The target was phosphoribosylglycinamide formyltransferase 1 from Chloroflexota, an enzyme of purine biosynthesis. Its site combined strands bearing hydrophobic and arginine side chains with neighboring helices and partly acidic loops. The binder was a 121-residue nanobody, numbered sequentially here rather than by an antibody scheme. All structures, and the effect of every swap, were inferred from computed predictions and were not measured.

Target sequence: MTLELGWLTAGRGPGSRGMFEGVLAAIDDGSLDARISFVFMHRERGEGEASDAFMDLASSRGIPVESLSSSRFREEHGGDFATHRAEYDARVLERLRPHAADLCVLAGYLLIMSPALTHAYRFVNLHPALPDGPVGLWQEVIWELIEAGARESGATVLLVTDELDKGPRIAYARFPIVGPPFDALRARGDALRAQGEAQPLFAAVREAGLRREPLLLTETLKALARGGVAVRDERVVDASGAPIEPRDLTAAVEAALG

Starting binder: QVQLQESGGGLVQPGSSLRLSCAASGFTFSDYNMAWVRQAPGKGPEWVSSIERNGIFIWYATSVKGRFSISRDNPSKTLYLQMNSLRPEDSAVYYCARYPPNPPPTEFDYRGQGTQVTVSS

Predicted complex (target, then binder):
Amino acid sequence: MTLELGWLTAGRGPGSRGMFEGVLAAIDDGSLDARISFVFMHRERGEGEASDAFMDLASSRGIPVESLSSSRFREEHGGDFATHRAEYDARVLERLRPHAADLCVLAGYLLIMSPALTHAYRFVNLHPALPDGPVGLWQEVIWELIEAGARESGATVLLVTDELDKGPRIAYARFPIVGPPFDALRARGDALRAQGEAQPLFAAVREAGLRREPLLLTETLKALARGGVAVRDERVVDASGAPIEPRDLTAAVEAALG
Amino acid sequence: QVQLQESGGGLVQPGSSLRLSCAASGFTFSDYNMAWVRQAPGKGPEWVSSIERNGIFIWYATSVKGRFSISRDNPSKTLYLQMNSLRPEDSAVYYCARYPPNPPPTEFDYRGQGTQVTVSS
Repeated sequence: MTLELGWLTAGRGPGSRGMFEGVLAAIDDGSLDARISFVFMHRERGEGEASDAFMDLASSRGIPVESLSSSRFREEHGGDFATHRAEYDARVLERLRPHAADLCVLAGYLLIMSPALTHAYRFVNLHPALPDGPVGLWQEVIWELIEAGARESGATVLLVTDELDKGPRIAYARFPIVGPPFDALRARGDALRAQGEAQPLFAAVREAGLRREPLLLTETLKALARGGVAVRDERVVDASGAPIEPRDLTAAVEAALG
Repeated sequence: QVQLQESGGGLVQPGSSLRLSCAASGFTFSDYNMAWVRQAPGKGPEWVSSIERNGIFIWYATSVKGRFSISRDNPSKTLYLQMNSLRPEDSAVYYCARYPPNPPPTEFDYRGQGTQVTVSS
């Protein structure tokens, strides 16, 4: 049974593009028994060069592209997106309804979802931390890890529920943030949050994650498609239906880095 | 013609188990998400559990979590509900139901005739 995927994104960064390309490559080589049935963009054509290129890539593959600008919606509501989030999500749902999907992937989707969407489709998101790691935006996650002197980080695929970042953790991968090159970068002086994303230790941690995140997403989708992992309400289960800890895919991800 | 036929109901004591079956015909069973719905006398229909066509996602109503288990066997075109630790408030007619192929899955397009489950001391 081919897994039908919805894909939701802003299409802004190399991480989101890398995840999309990685999944397409796995579909093309037959290692992932899936199909991308549609792409939804919360940006419209002309709102960004990278987002436009993402739409072009999807269209070149014959994948239907739906869009609804979140920026325009915010503007139409006096800059107050949060109060009107449910209305935005209802309009998104209208655009998704013509398309069947077993599962939807959030990959660079920058908006919090309301129950209008989370109750209609099954969404998975990639969070750039270990299952018990920091929550929030990826920049804040990395700074929290640095400030805490953490020895490792990771990425996690989780099911989106009504509570932000609280859904069942499906699978994860770990990577060290000690050893080369990290120790040398720490030795050069304290990394301070005010230095921003260009700070060398921060950038090294982010790069380590960006190399692994597309691989983790692809390996997680393979495990779901093969029936090796599944979700029962708020629990991850194995092929026998027994509750398990989130699947550790570190070895598979590191092998694919190769 | 789409048909859904439930079986396995009966009269049991509290704490007992029952396994309901639903035989499906007239459609490609493996293409559809399925559910169990129950209706007690004088009440509206109550969603019990859903299983997606691929078995990856399963959901339970709060009232049955930990006691009921939904499953499906696509080759035999059969949906199941294993009901353990039955309580008097589980007494109802249980229906096998099919979701339409398009999201959102808030309405069923077909249901069976039901099987009676009665739990009494």

In the starting model, CDR2 paired its backbone with target V231 and D233, while CDR3 rested against target R97, A120 and Y121. Each design was made from, and compared with, the best design so far, called the baseline.

Variant G55E, in CDR2, was predicted to be affinity-enhancing and became the baseline. The glycine had only grazed target A230, whereas the glutamate hydrogen-bonded through its backbone to target R232. An acidic residue may suit the surroundings of that arginine, although no salt bridge appeared.

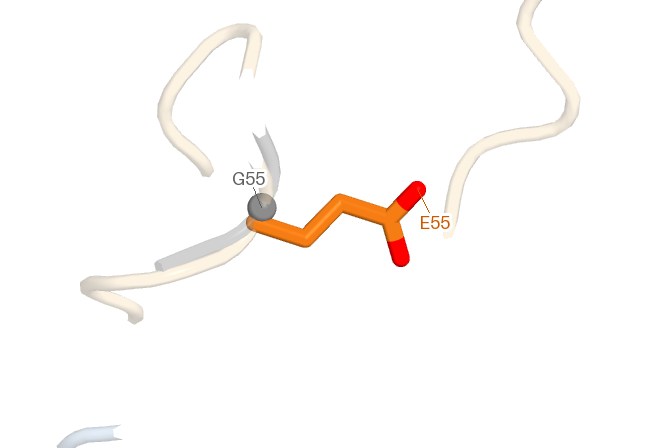
The G55E swap, with no target residue near enough to draw; close-ups show the old side chain in gray, the new one in orange and any target residues in blue. The close-ups each come from a single predicted structure, whose polar contacts are dashed; some don't hold up in repeat predictions, and the text doesn't count them.

Predicted binding after the paired CDR2 swaps F57G and W59Y was far worse than that of the baseline. Binder F57 had sat among target L103, R122, L159 and V231, and W59 against target R122, L159 and D233. The variant could not be placed reliably. Removing a ring from a largely hydrophobic pocket was a plausible cause, but this design did not separate the two swaps.

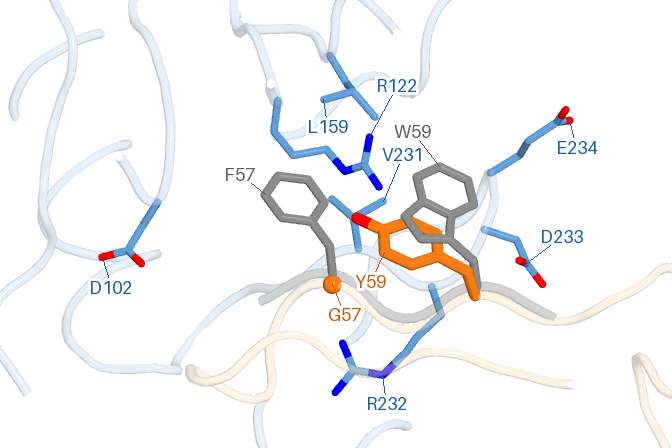
F57G and W59Y laid onto the earlier pose, with target residues including R122, L159, V231 and D233.

P101L, in CDR3, was expected to improve binding and was carried forward. The proline had made no lasting contact, but the leucine lay against target A100, and binder P103 gained contact with target L93. The longer nonpolar side chain probably reached surface that proline could not.

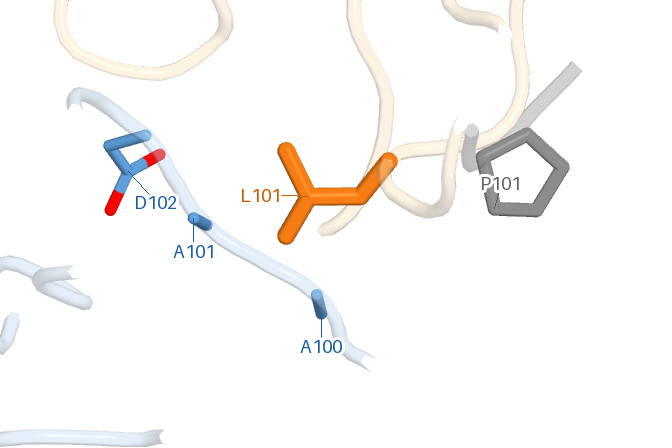
P101L beside target A100, A101 and D102.

The binder was next altered by E55I, which greatly loosened its modelled grip. Binder E55 had bonded to target R232, while the isoleucine variant gave no dependable pose. Because that bond used the binder's backbone, the contacts did not explain so large a loss. A β-branched hydrophobic residue may have disfavored a loop shape open to both glycine and glutamate.

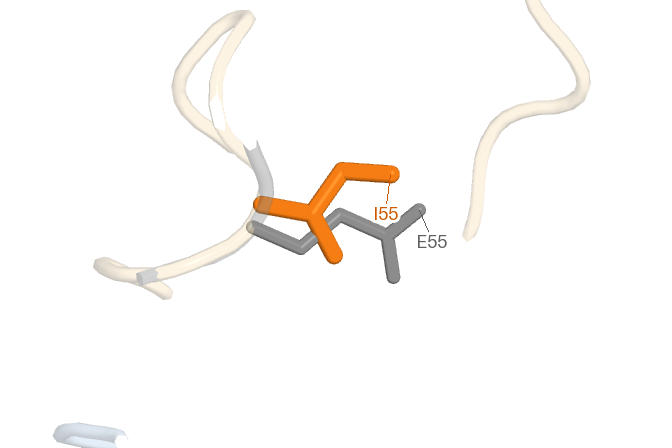
E55I, with no target residue near enough to draw.

Variant L101Y was classed as affinity-lowering in the prediction, so leucine stayed. Tyrosine still touched target A100, and binder P104 gained contact with target A120, but binder E55 and I56 lost their backbone hydrogen bonds to target R232. The larger ring in CDR3 may have shifted the binder at the expense of CDR2.

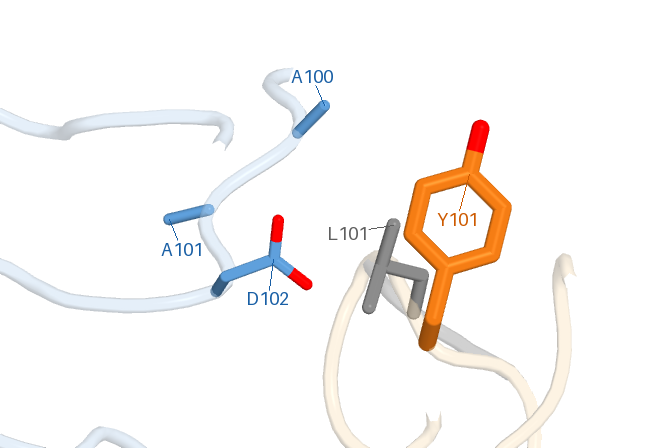
L101Y beside target A100, A101 and D102.

Computed binding after the CDR3 swap P104Y fell below that of the baseline. The proline had only brushed target R97, whereas tyrosine lay against target L93, R97 and A120. However, binder N54 lost its hydrogen bond to target D102, and binder L101 and P103 lost contact with target A100 and L93, respectively. Accommodating the ring apparently cost more than it returned.

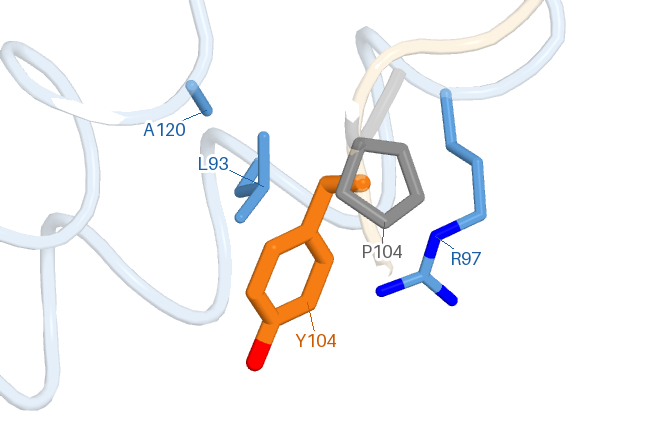
P104Y with target L93, R97 and A120.

L101W was expected to weaken binding and was set aside. Tryptophan reached beyond target A100 to E4, A101 and D102, and binder N102 and P104 gained contacts with target Y121 and A120. In exchange, binder N102 lost its hydrogen bond to the backbone of target R97, and binder P103 left target L93. Together with L101Y, this suggested that the position suited a medium aliphatic side chain better than an aromatic one.

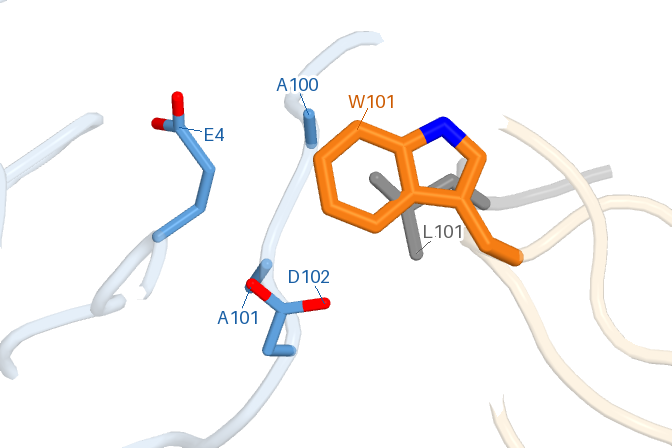
L101W with target E4, A100, A101 and D102.

Altering CDR2 by I58D left the predicted grip about as it was, and the baseline kept isoleucine. That residue had paired its backbone with target V231 and D233 and leaned on R232. Aspartate formed a salt bridge with target R232 and hydrogen bonds to R122 and D233, but no longer paired with V231. Among other shifts, binder K65 gained a salt bridge with target E234, while binder W59 lost contact with target L159 and D233. The new charge pairs seemed to offset the losses.

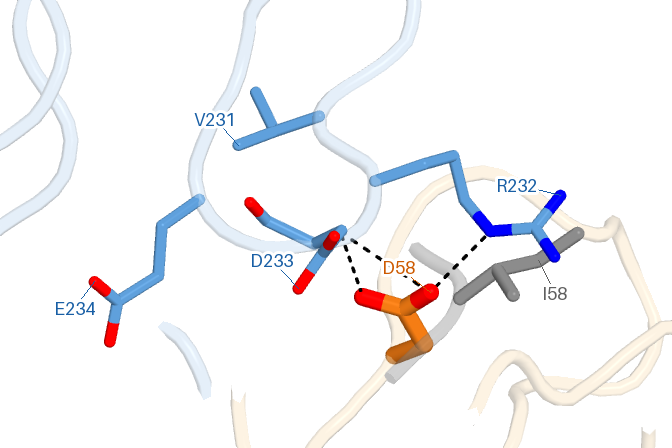
I58D with target V231, R232, D233 and E234.

The variant combining W59M in CDR2 with P105L in CDR3 was predicted to be affinity-enhancing, and both swaps entered the baseline. Methionine lay against target R122 and D233, where tryptophan had touched L159 and D233. Binder P105 had lacked a stable contact, but leucine packed against target A120 and R122 and formed a backbone hydrogen bond with A120. Unlike proline, leucine has a backbone NH to donate, which may have helped. The salt bridge from binder K65 to target E234 also appeared, although binder N54, L101 and N102 each lost a contact. Neither swap could be credited alone.

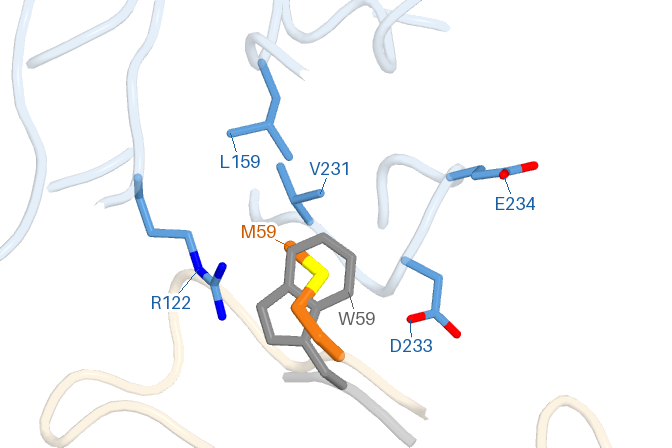
W59M with target R122, L159, V231, D233 and E234.

Modelled binding after E52R, in CDR2, was far poorer than that of the baseline. The glutamate had formed a salt bridge with target R122, and the arginine variant had no credible placement. Reversing the charge probably turned that attraction into repulsion.

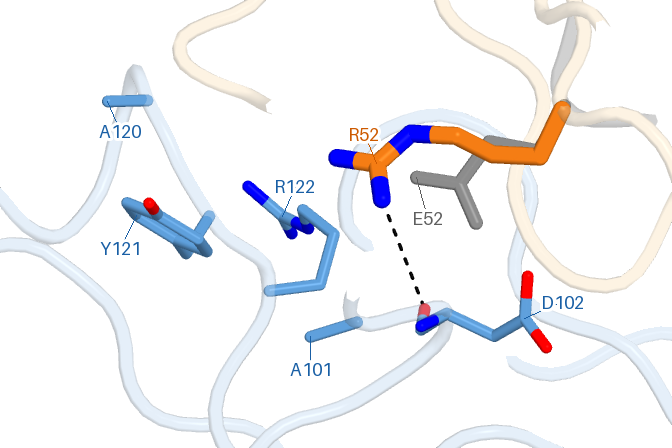
E52R with target residues including D102, Y121 and R122.

P104G was expected to weaken binding, and proline was retained. In this baseline the proline rested on target L93, R97 and A120, whereas glycine only skimmed target A120 and Y121. Binder N102 gained contacts with target R97, but binder T106 lost its contact with target H119. Since tyrosine had also fared worse, proline's compact, rigid ring appeared to suit this helical surface.

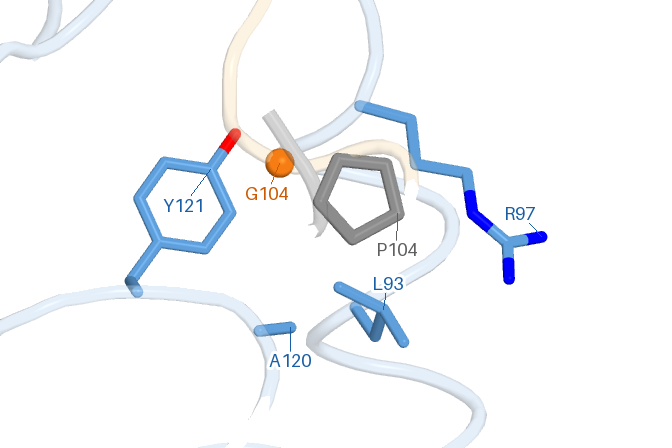
P104G with target L93, R97, A120 and Y121.

The binder was then altered by P103R in CDR3, which tightened its predicted grip and gave a new baseline. The proline had packed against target A101 and Y121, yet arginine made only glancing contact with target R97 and Y121, so its own contacts did not explain the gain. The benefit may have been indirect: binder L101 regained target A100 and paired its backbone with target A101, and binder N54 again bonded to target D102. Binder N102 and T106 lost contacts with target P98 and H119, respectively.

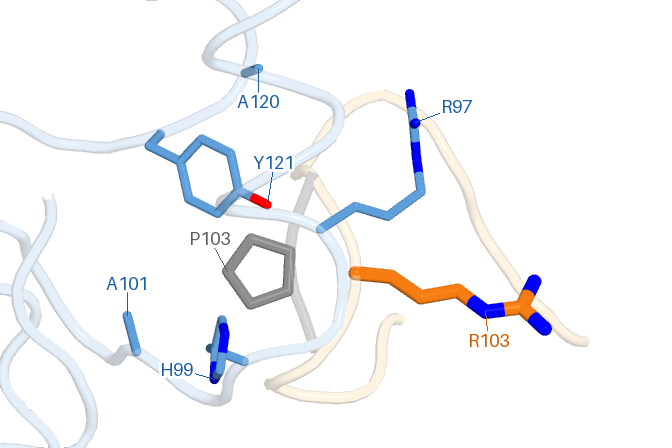
P103R with target R97, H99, A101, A120 and Y121.

Variant F57N was computed to be strongly affinity-lowering. Phenylalanine had occupied the pocket formed by target L103, R122, L159 and V231, and with asparagine no reliable complex emerged. A small polar amide was presumably a poor match for those nonpolar surfaces.

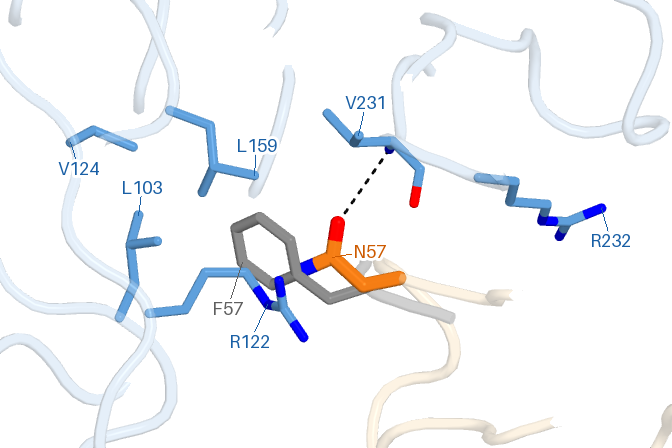
F57N with target residues including L103, R122, L159 and V231.

Predicted binding after M59E was worse than that of the baseline, which kept methionine. Glutamate added a salt bridge with target R122 but gave up the contact with target D233. Hydrogen bonds from binder S50 to target R122 and from binder N54 to target D102 disappeared, as did the salt bridge from binder K65 to target E234. The new charge may have competed for R122 while sitting unfavorably near the acidic target loop.

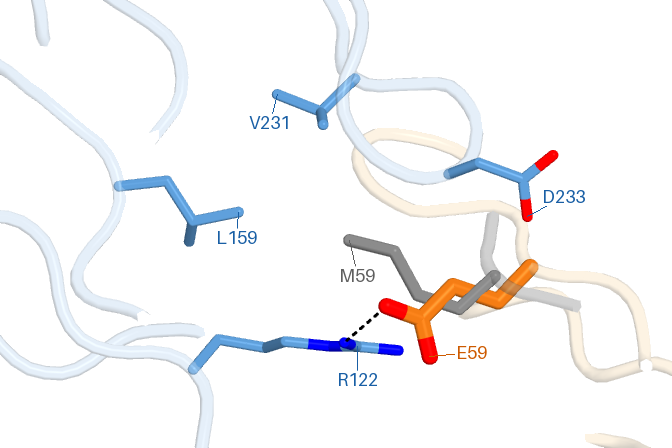
M59E with target R122, L159, V231 and D233.

F57Y was expected to weaken binding greatly and was not adopted. The swap added only a hydroxyl to the ring that had contacted target L103, R122, L159 and V231, yet the variant could not be positioned with confidence. Alongside the other swaps at this position, this suggested a snug pocket that favored a ring and excluded polar groups.

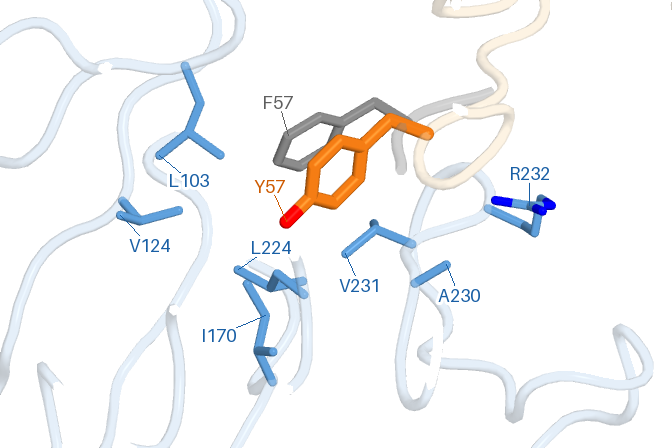
F57Y laid onto the earlier pose, with target residues including L103, V124, I170, L224 and V231.

The best design overall carried G55E, W59M, P101L, P103R and P105L. Its predicted binding was far better than that of the start, and its interface was modelled with confidence.

Final binder: QVQLQESGGGLVQPGSSLRLSCAASGFTFSDYNMAWVRQAPGKGPEWVSSIERNEIFIMYATSVKGRFSISRDNPSKTLYLQMNSLRPEDSAVYYCARYPLNRPLTEFDYRGQGTQVTVSS

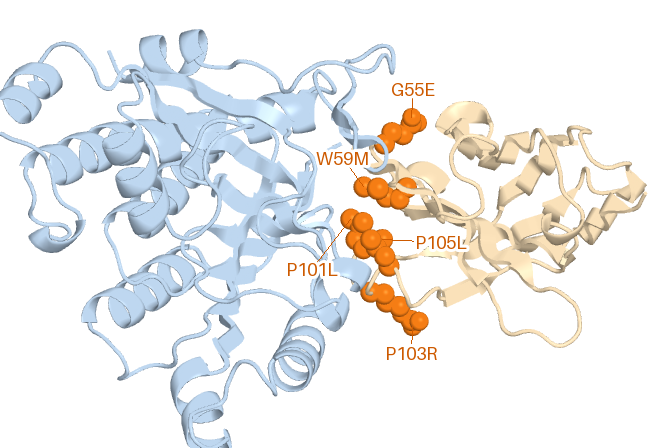
The whole final complex, with the target in pale blue, the binder in pale orange and side chains that differ from the start as orange spheres.

Against this target, the predictions favored a CDR2 with phenylalanine at 57 in the hydrophobic pocket, glutamate at 52 opposite target R122, and backbone hydrogen bonds from positions 55, 56 and 58 to target V231 through D233. Glutamate was preferred at 55, while 58 accepted isoleucine or aspartate. In CDR3, they favored leucine at 101, arginine at 103 and proline at 104, with leucine at 105 supported jointly with methionine at CDR2 position 59. They argued most strongly against polar replacements at 57, a positive charge at 52 and isoleucine at 55, and also against glutamate at 59, glycine at 104 and aromatic rings at 101 or 104, which added contacts locally but lost others across the interface.